# Fitting an antibody to an HxlR-family regulator

This site poses a problem of mixed chemistry: acidic and basic side chains lie among small nonpolar patches and exposed backbone. A binder that covers such a surface displaces water from polar groups and has to make up for the loss. The target is an HxlR-family transcriptional regulator from Pseudomonadota, and the binder is an antibody Fv. All structures and outcomes here are computed predictions, untested by experiment.

Target sequence: MDNNEEEASASQPAPTAAAARRPIMRLLEQLGRKGTLRILWELRDGVPQSFRALRTSTEDMSPSVLNDRLKELRAAGIVELSGAGYVLTEAGGELVKRLTPLNQWANRWFE

Starting antibody: VH: EVQLVESGGGLVQPGGSLRLSCAASGFTLSNYYIHWVRQAPGKGLEWVASIRTKGGSTSYADSVKGRFTISADTSKNTAYLQMNSLRAEDTAVYYCARGLNFRMDYWGQGTLVTVSS VL: DIQMTQSPSSLSASVGDRVTITCRASQSISFTLAWYQQKPGKAPKLLIYSTDTLQSGVPSRFSGSRSGTDFTLTISSLQPEDFATYYCQQQRSQQPTFGQGTKVEIK

Predicted starting complex, target first:
Amino acid sequence: MDNNEEEASASQPAPTAAAARRPIMRLLEQLGRKGTLRILWELRDGVPQSFRALRTSTEDMSPSVLNDRLKELRAAGIVELSGAGYVLTEAGGELVKRLTPLNQWANRWFE
Amino acid sequence: EVQLVESGGGLVQPGGSLRLSCAASGFTLSNYYIHWVRQAPGKGLEWVASIRTKGGSTSYADSVKGRFTISADTSKNTAYLQMNSLRAEDTAVYYCARGLNFRMDYWGQGTLVTVSS
Amino acid sequence: DIQMTQSPSSLSASVGDRVTITCRASQSISFTLAWYQQKPGKAPKLLIYSTDTLQSGVPSRFSGSRSGTDFTLTISSLQPEDFATYYCQQQRSQQPTFGQGTKVEIK
Repeated sequence: MDNNEEEASASQPAPTAAAARRPIMRLLEQLGRKGTLRILWELRDGVPQSFRALRTSTEDMSPSVLNDRLKELRAAGIVELSGAGYVLTEAGGELVKRLTPLNQWANRWFE
Repeated sequence: EVQLVESGGGLVQPGGSLRLSCAASGFTLSNYYIHWVRQAPGKGLEWVASIRTKGGSTSYADSVKGRFTISADTSKNTAYLQMNSLRAEDTAVYYCARGLNFRMDYWGQGTLVTVSS
Repeated sequence: DIQMTQSPSSLSASVGDRVTITCRASQSISFTLAWYQQKPGKAPKLLIYSTDTLQSGVPSRFSGSRSGTDFTLTISSLQPEDFATYYCQQQRSQQPTFGQGTKVEIK
């Protein structure tokens, strides 16, 4: 008998468990997906936008990528689809409000 | 400086037509929404129509749907409101306004439309 | 369609008074509400958007707040240039509707 099975088991890597479980890292991974921040910019004032309207303002993004990003943002509770179009949720609005000064800080830092 | 100048208002009989113009200067229409908002004498503000100039998508108040048409000509930096089948209740000062969305940050001074027999 | 109900319809106040105007939405509009000021014979002017964000150039005596579907515009110390009619506007739908207005008059 060897309790080293538990130690060997316990020695298995937890490769990204801490990062995947930390809320800030999950948020940054979400925001870092191509096109996500651009969609949030288009929705920043909380006014609904149709898929067609978002396509027009994100012309360099394919329809399938735009659709995938919107599904991800809806699943995350940042965006919702209303009868008037895609719109920031309450939480999405709070997120964008906090992103604005971060963006301003980043602009100054990397100048 | 940003300016919006409405024109084309006047007196018209019920059932008649008018075309309002909104000439923009100091900014390029193609980056903005243009809105028409009206105000009957002594009354409050009523949204009428909006156009997203990039892509051309439009929306209308139920009270004017089918009778009014909003459009924009970016080469002339001018938006329009075609008003057909006019009724007495369409009598109002008509403002045009701009915004990146429905947030209307600059407004014209308005043009009066009177629908009366 | 989303109805916006303002109260009061009018009020009288003196320079220096704290003034509060309320706007209630008939359904949830989240934070998506703007306030406009209009003086007689003039076009409206945007004061506040997204509930509590001041438009550039608007004095800090103006503020906005929200509780559920009730939105409040506050003028902390009324100035002579603030006697006007104030409108709220919801921007949550593709048919953005205005409240009926609140006239702020000299007492």

Numbering runs sequentially along each chain. Every round is compared with the incumbent, the best design so far.

## Heavy-chain L100E and light-chain S30K

Heavy-chain Leu100 grazes target Arg44, and light-chain Ser30 hydrogen-bonds to target Glu90. Is the variant predicted to bind worse than the incumbent?

Yes, far worse. Both new charges look complementary to their neighbours, but no reliable bound arrangement emerges to explain the loss.

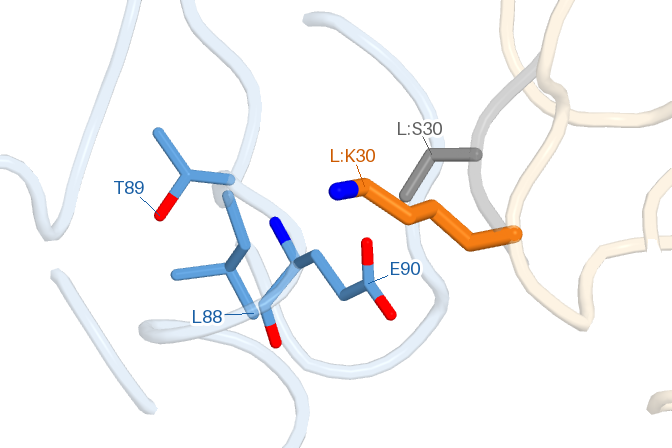
Light-chain S30K beside target Leu88, Thr89 and Glu90, with the old side chain gray, the new one orange and the target blue. Here and below, any dashes link polar atoms that lie close in one sampled model; some don't hold up in repeat predictions, and the text doesn't count them.

## Heavy-chain R52W/G55A

Heavy-chain Arg52 rests against target Ala53 and Thr56, hydrogen-bonding to the former's backbone, while heavy-chain Gly55 brushes the latter. How do these replacements affect recognition?

Predicted recognition improves greatly, and both carry forward. The tryptophan covers the same two residues, while the alanine meets target Thr56 and hydrogen-bonds through its backbone to target Arg52. Nonpolar cover plausibly suits this helix's methyl groups, though neither replacement can claim sole credit.

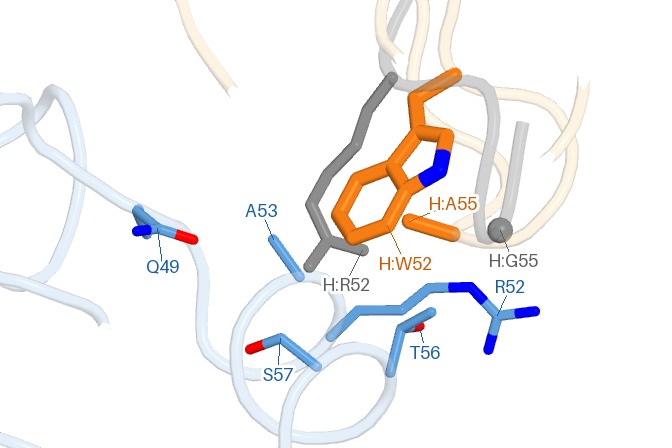
Heavy-chain R52W/G55A with target Arg52, Ala53 and Thr56.

## Light-chain S30T/F31A/R92H

Light-chain Ser30 bonds to target Glu90, and light-chain Phe31 covers target Asp45, Gly46 and Gly93. Light-chain Arg92 pairs with target Glu80, touches target Val87 and hydrogen-bonds to nearby backbone. What happens to binding when all three change?

It is predicted to deteriorate sharply, leaving the antibody's placement uncertain. The shorter side chains at light-chain 31 and 92 may give up too much contact.

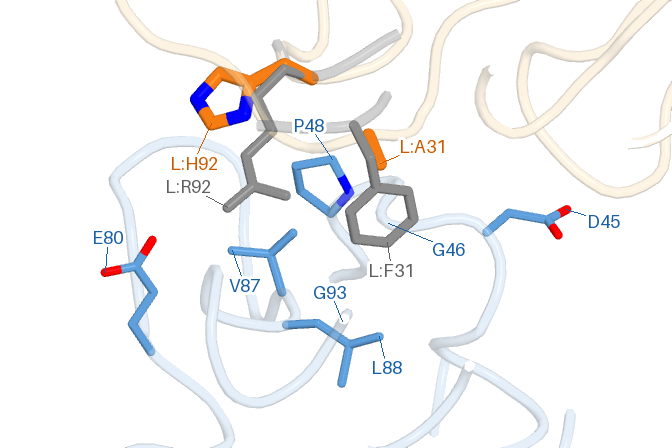
Light-chain F31A/R92H, overlaid on the earlier pose, with target Asp45, Gly46 and Glu80.

## Light-chain S30K/R92W/Q94L

Light-chain Ser30 and Arg92 engage target Glu90 and Glu80 respectively, and light-chain Gln94 touches target Ala84. Are these replacements a help, a hindrance or neither?

A large hindrance to predicted binding. Without a trustworthy model of the complex, the blame cannot be divided.

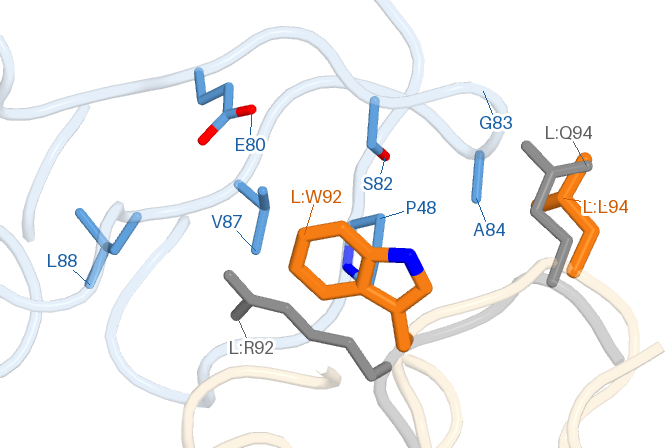
Light-chain R92W/Q94L with target Pro48, Ala84 and Val87.

## Light-chain S30K/T32A/R92W

Light-chain Ser30 and Arg92 again start beside the target glutamates. Light-chain Thr32 touches target Val47 and bonds to the backbone of target Gly46. Is this variant expected to bind worse than the incumbent?

No, better, and it becomes the incumbent. The lysine takes over the salt bridge to target Glu80, the tryptophan lies against target Pro48 and Val87, and the alanine makes only glancing contact. Charge pairing and nonpolar packing seem to profit from having separate side chains. The previous round shares two of these replacements, so the difference lies in shrinking light-chain Thr32, keeping light-chain Gln94, or both.

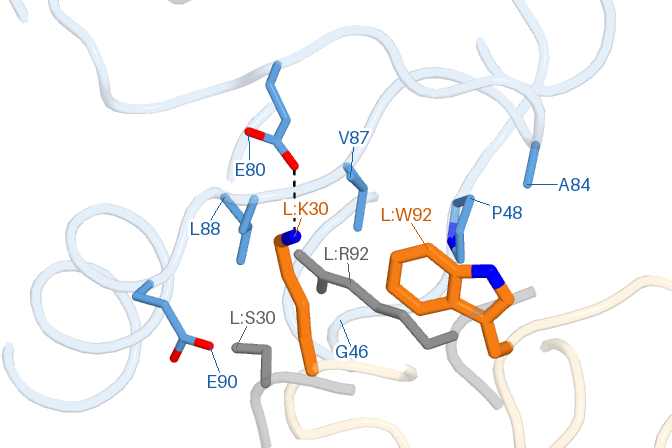
Light-chain S30K/R92W with target Pro48, Glu80 and Val87.

## Heavy-chain S30R/W52R and light-chain K30S

Heavy-chain Ser30 has no lasting contact, heavy-chain Trp52 covers target Ala53, Thr56 and Ser57, and light-chain Lys30 pairs with target Glu80. What is the effect on recognition?

Modelled recognition suffers badly. Heavy-chain Arg52 regains its hydrogen bond but covers less of the helix, and neither chain's residue 30 holds the target. The lost packing and salt bridge probably outweigh that bond.

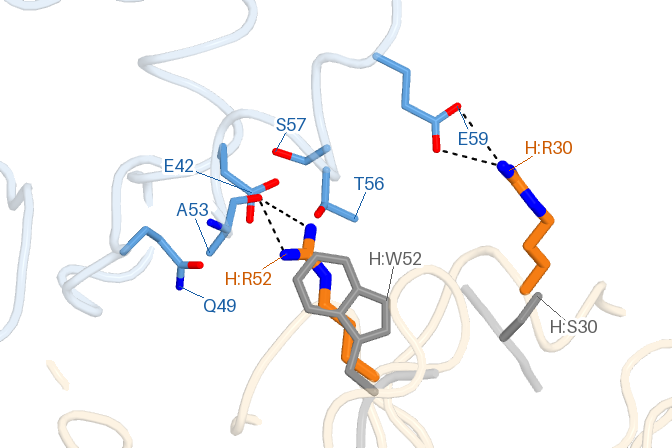
Heavy-chain S30R/W52R with target Ala53, Thr56 and Ser57.

## Light-chain Y49T/D52G

Light-chain Tyr49, in the framework, skims target Asp45, while light-chain Asp52 forms a salt bridge with target Lys97. What happens to binding with both replaced?

It probably deteriorates steeply, and no convincing complex is predicted. Glycine cannot pair with a lysine, although losing the tyrosine ring may also matter.

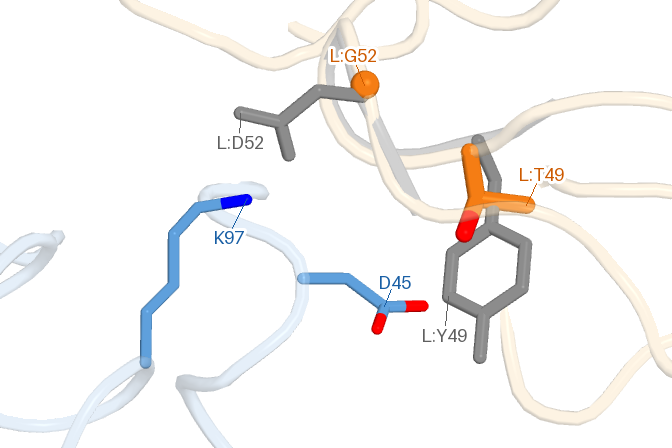
Light-chain Y49T/D52G, overlaid on the earlier pose, with target Asp45 and Lys97.

## Heavy-chain K54L/R103S

Heavy-chain Lys54 leans on target Thr56. Heavy-chain Arg103 pairs with target Asp45 but sits near the like charge of target Arg44. Does replacing them help, hinder or do neither?

It greatly hinders predicted binding, and the docking becomes uncertain. Losing the salt bridge may cost more than relieving the repulsion saves.

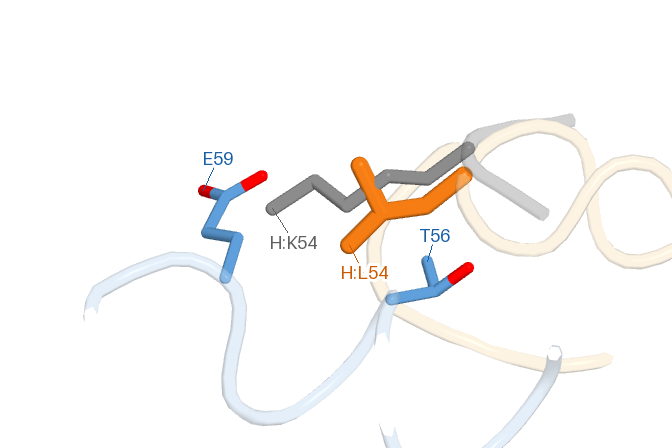
Heavy-chain K54L, overlaid on the earlier pose, with target Thr56 and Glu59.

## Heavy-chain S30F/L100E and light-chain P96L

Heavy-chain Leu100 now just reaches target Asp45, while heavy-chain Ser30 and light-chain Pro96 make no persistent contact. Is this variant predicted to bind worse than the incumbent?

No, better, and all three replacements stay. Heavy-chain Glu100 forms a salt bridge with target Arg44, and heavy-chain Phe102 settles against target Val47. The other two new residues still lack a stable target partner, so the charge pair is the likeliest explanation, though indirect effects remain possible. Both replacements from the first round are now present, which suggests that their value depends on their surroundings.

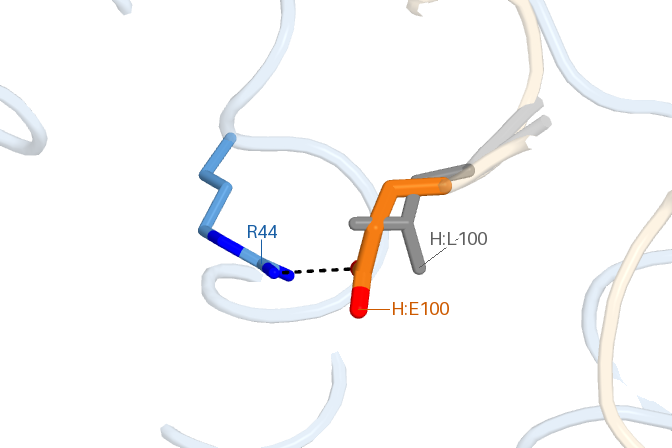
Heavy-chain L100E with target Arg44.

## Light-chain F31Y/D52E

Light-chain Phe31 lies across target Asp45, Gly46, Gly93 and Lys97, and light-chain Asp52 pairs with that lysine. How does recognition respond?

Predicted recognition suffers greatly. The glutamate keeps the salt bridge, but target Lys97 loses both the ring's contact and a hydrogen bond to the backbone of light-chain Ser50. An extra hydroxyl and methylene may be enough to upset a close fit.

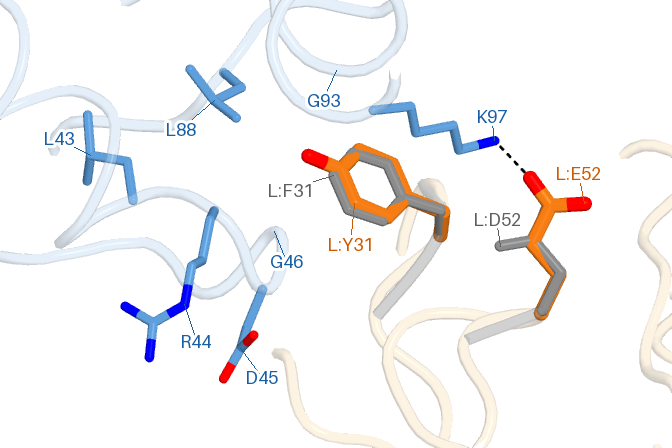
Light-chain F31Y/D52E with target Asp45, Gly46, Gly93 and Lys97.

## Heavy-chain W52M and light-chain D52S

Heavy-chain Trp52 spans target Ala53, Thr56 and Ser57, and light-chain Asp52 pairs with target Lys97. What becomes of binding?

It is expected to weaken. The methionine finds no firm contact, heavy-chain Ala55 no longer rests on target Thr56, and the serine offers target Lys97 a hydrogen bond in place of a salt bridge. Either site could account for the decline.

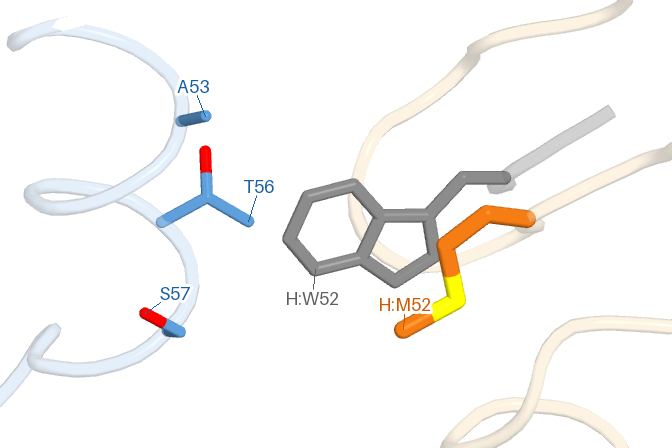
Heavy-chain W52M with target Ala53, Thr56 and Ser57.

## Light-chain F31Y/A32Y/T53L

Light-chain Phe31 presses on target Asp45 and Gly46, which light-chain Ala32 only brushes. Light-chain Thr53 grazes target Lys97. What is the verdict: help, hindrance or neither?

A severe hindrance to computed binding, with no dependable structure to inspect. Crowding against the target loop is one possible cause.

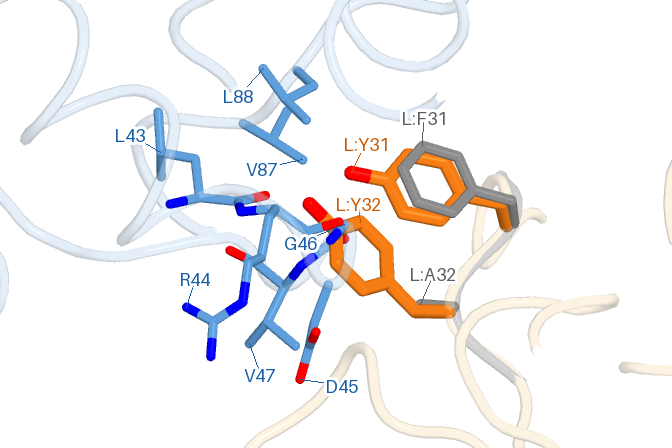
Light-chain F31Y/A32Y, overlaid on the earlier pose, with target Asp45, Gly46 and Val47.

## Heavy-chain E100Y and light-chain T53K

Heavy-chain Glu100 pairs with target Arg44, and light-chain Thr53 lies at the edge of target Lys97. What do these replacements do to recognition?

Predicted recognition falls sharply, and the binding mode is unresolved. Removing a salt bridge and putting two lysines close together could each contribute.

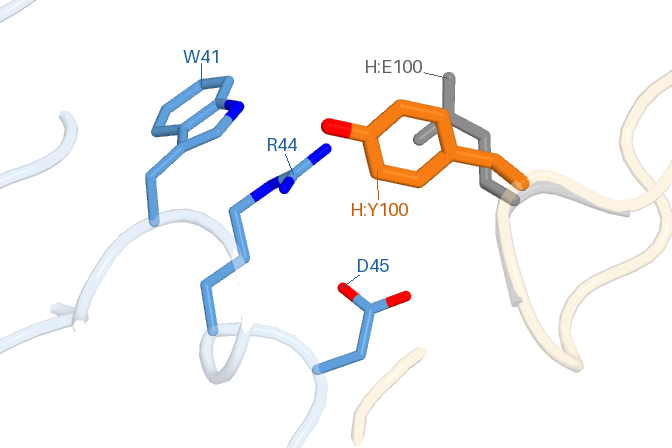
Heavy-chain E100Y, overlaid on the earlier pose, with target Trp41, Arg44 and Asp45.

## Heavy-chain A55S and light-chain S50L

Heavy-chain Ala55 contacts target Arg52 and Thr56, while light-chain Ser50 hydrogen-bonds to target Lys97 and the backbone of target Asp45. What happens to binding?

It probably deteriorates greatly, with no settled complex predicted. Leucine adds bulk and lacks serine's hydroxyl, which may disturb this polar spot, but the heavy-chain replacement could share the blame.

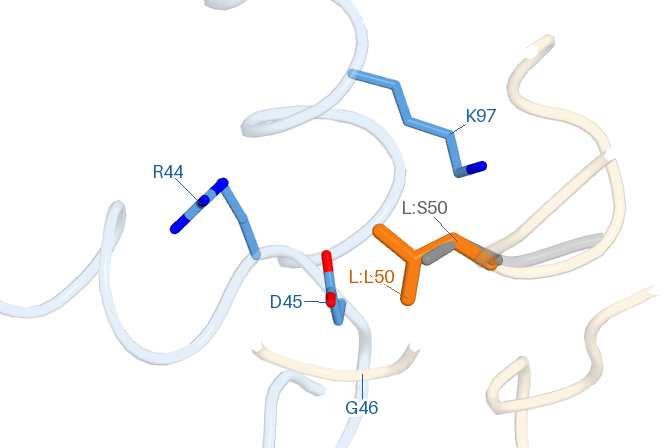
Light-chain S50L, overlaid on the earlier pose, with target Asp45 and Lys97.

## Heavy-chain R103Y and light-chain K30Q/Q91L

Heavy-chain Arg103 and light-chain Lys30 pair with target Asp45 and Glu80 respectively. Light-chain Gln91 skims target Asp45 and Val47. Is this set a help, a hindrance or neither?

A major hindrance in the prediction, which cannot place the antibody reliably. Giving up both charge pairs is a plausible reason.

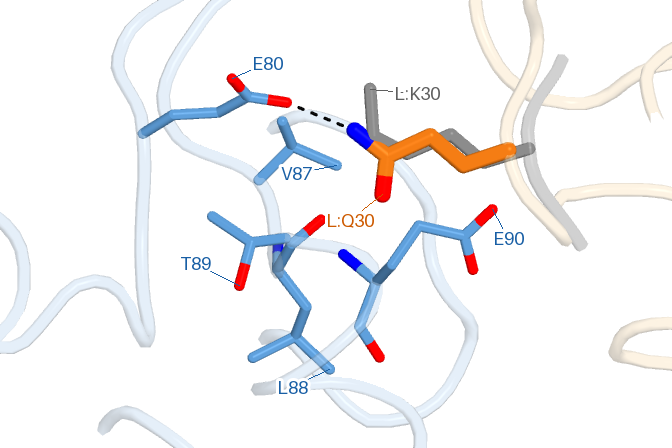
Light-chain K30Q with target Glu80, Thr89 and Glu90.

## Light-chain Y49H/D52R

Light-chain Tyr49 lightly touches target Asp45, and light-chain Asp52 pairs with target Lys97. Is the variant predicted to bind worse than the incumbent?

Yes, far worse. No credible complex emerges, so repulsion between the new arginine and the target lysine remains an inference.

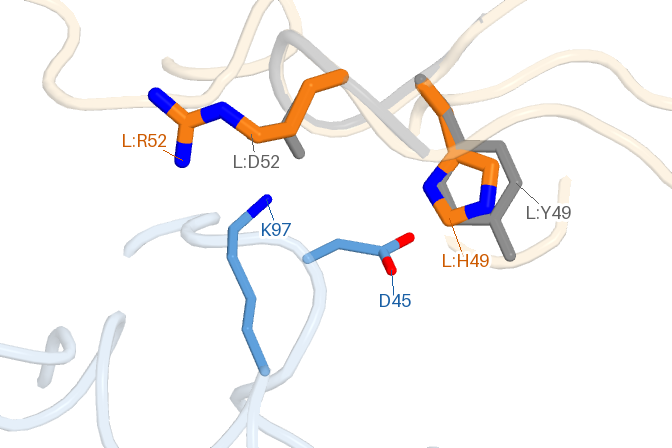
Light-chain Y49H/D52R, overlaid on the earlier pose, with target Asp45 and Lys97.

## Heavy-chain S30F/R52W/G55A/L100E and light-chain S30K/T32A/R92W/P96L

The best design overall carries these replacements, gathered in the second, fifth and ninth rounds. It is predicted to bind far better than the starting antibody, with a confidently modelled interface.

Final antibody: VH: EVQLVESGGGLVQPGGSLRLSCAASGFTLFNYYIHWVRQAPGKGLEWVASIWTKAGSTSYADSVKGRFTISADTSKNTAYLQMNSLRAEDTAVYYCARGENFRMDYWGQGTLVTVSS VL: DIQMTQSPSSLSASVGDRVTITCRASQSIKFALAWYQQKPGKAPKLLIYSTDTLQSGVPSRFSGSRSGTDFTLTISSLQPEDFATYYCQQQWSQQLTFGQGTKVEIK

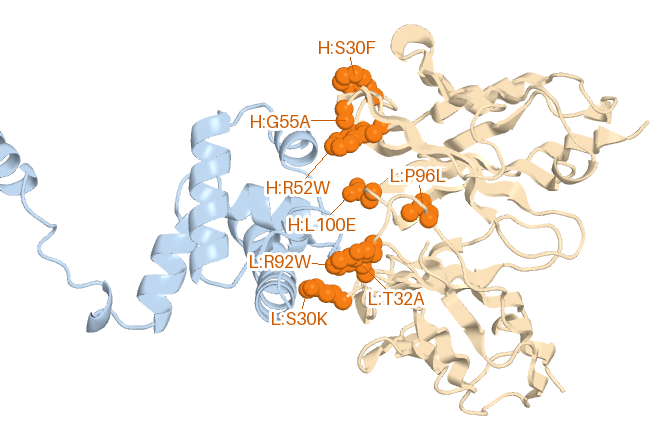
The whole final complex, with the target pale blue, the binder pale orange and side chains that differ from the start as orange spheres.

## What this target wants from a binder

The predictions favor an opposite charge for each of the site's main charged groups. Heavy-chain Lys54, Glu100 and Arg103 meet target Glu59, Arg44 and Asp45 respectively. Light-chain Lys30, Asp52 and Arg66 likewise meet target Glu80, Lys97 and Glu90.

Between these pairs, they favor aromatic cover: heavy-chain Trp52 on the target helix around Thr56, heavy-chain Phe102 on target Val47, light-chain Trp92 on target Pro48 and Val87, and light-chain Phe31 across target Gly46 and Gly93. Small residues appear to suit the close approaches at heavy-chain 55 and light-chain 32 and 50.

They disfavor designs that remove or reverse the charge pairs, strip away those rings, or add bulk beside target Asp45 and Gly46. Even conservative replacements around target Lys97 fare poorly together. Because every round changes several residues, these preferences are better supported as a pattern than at any single position.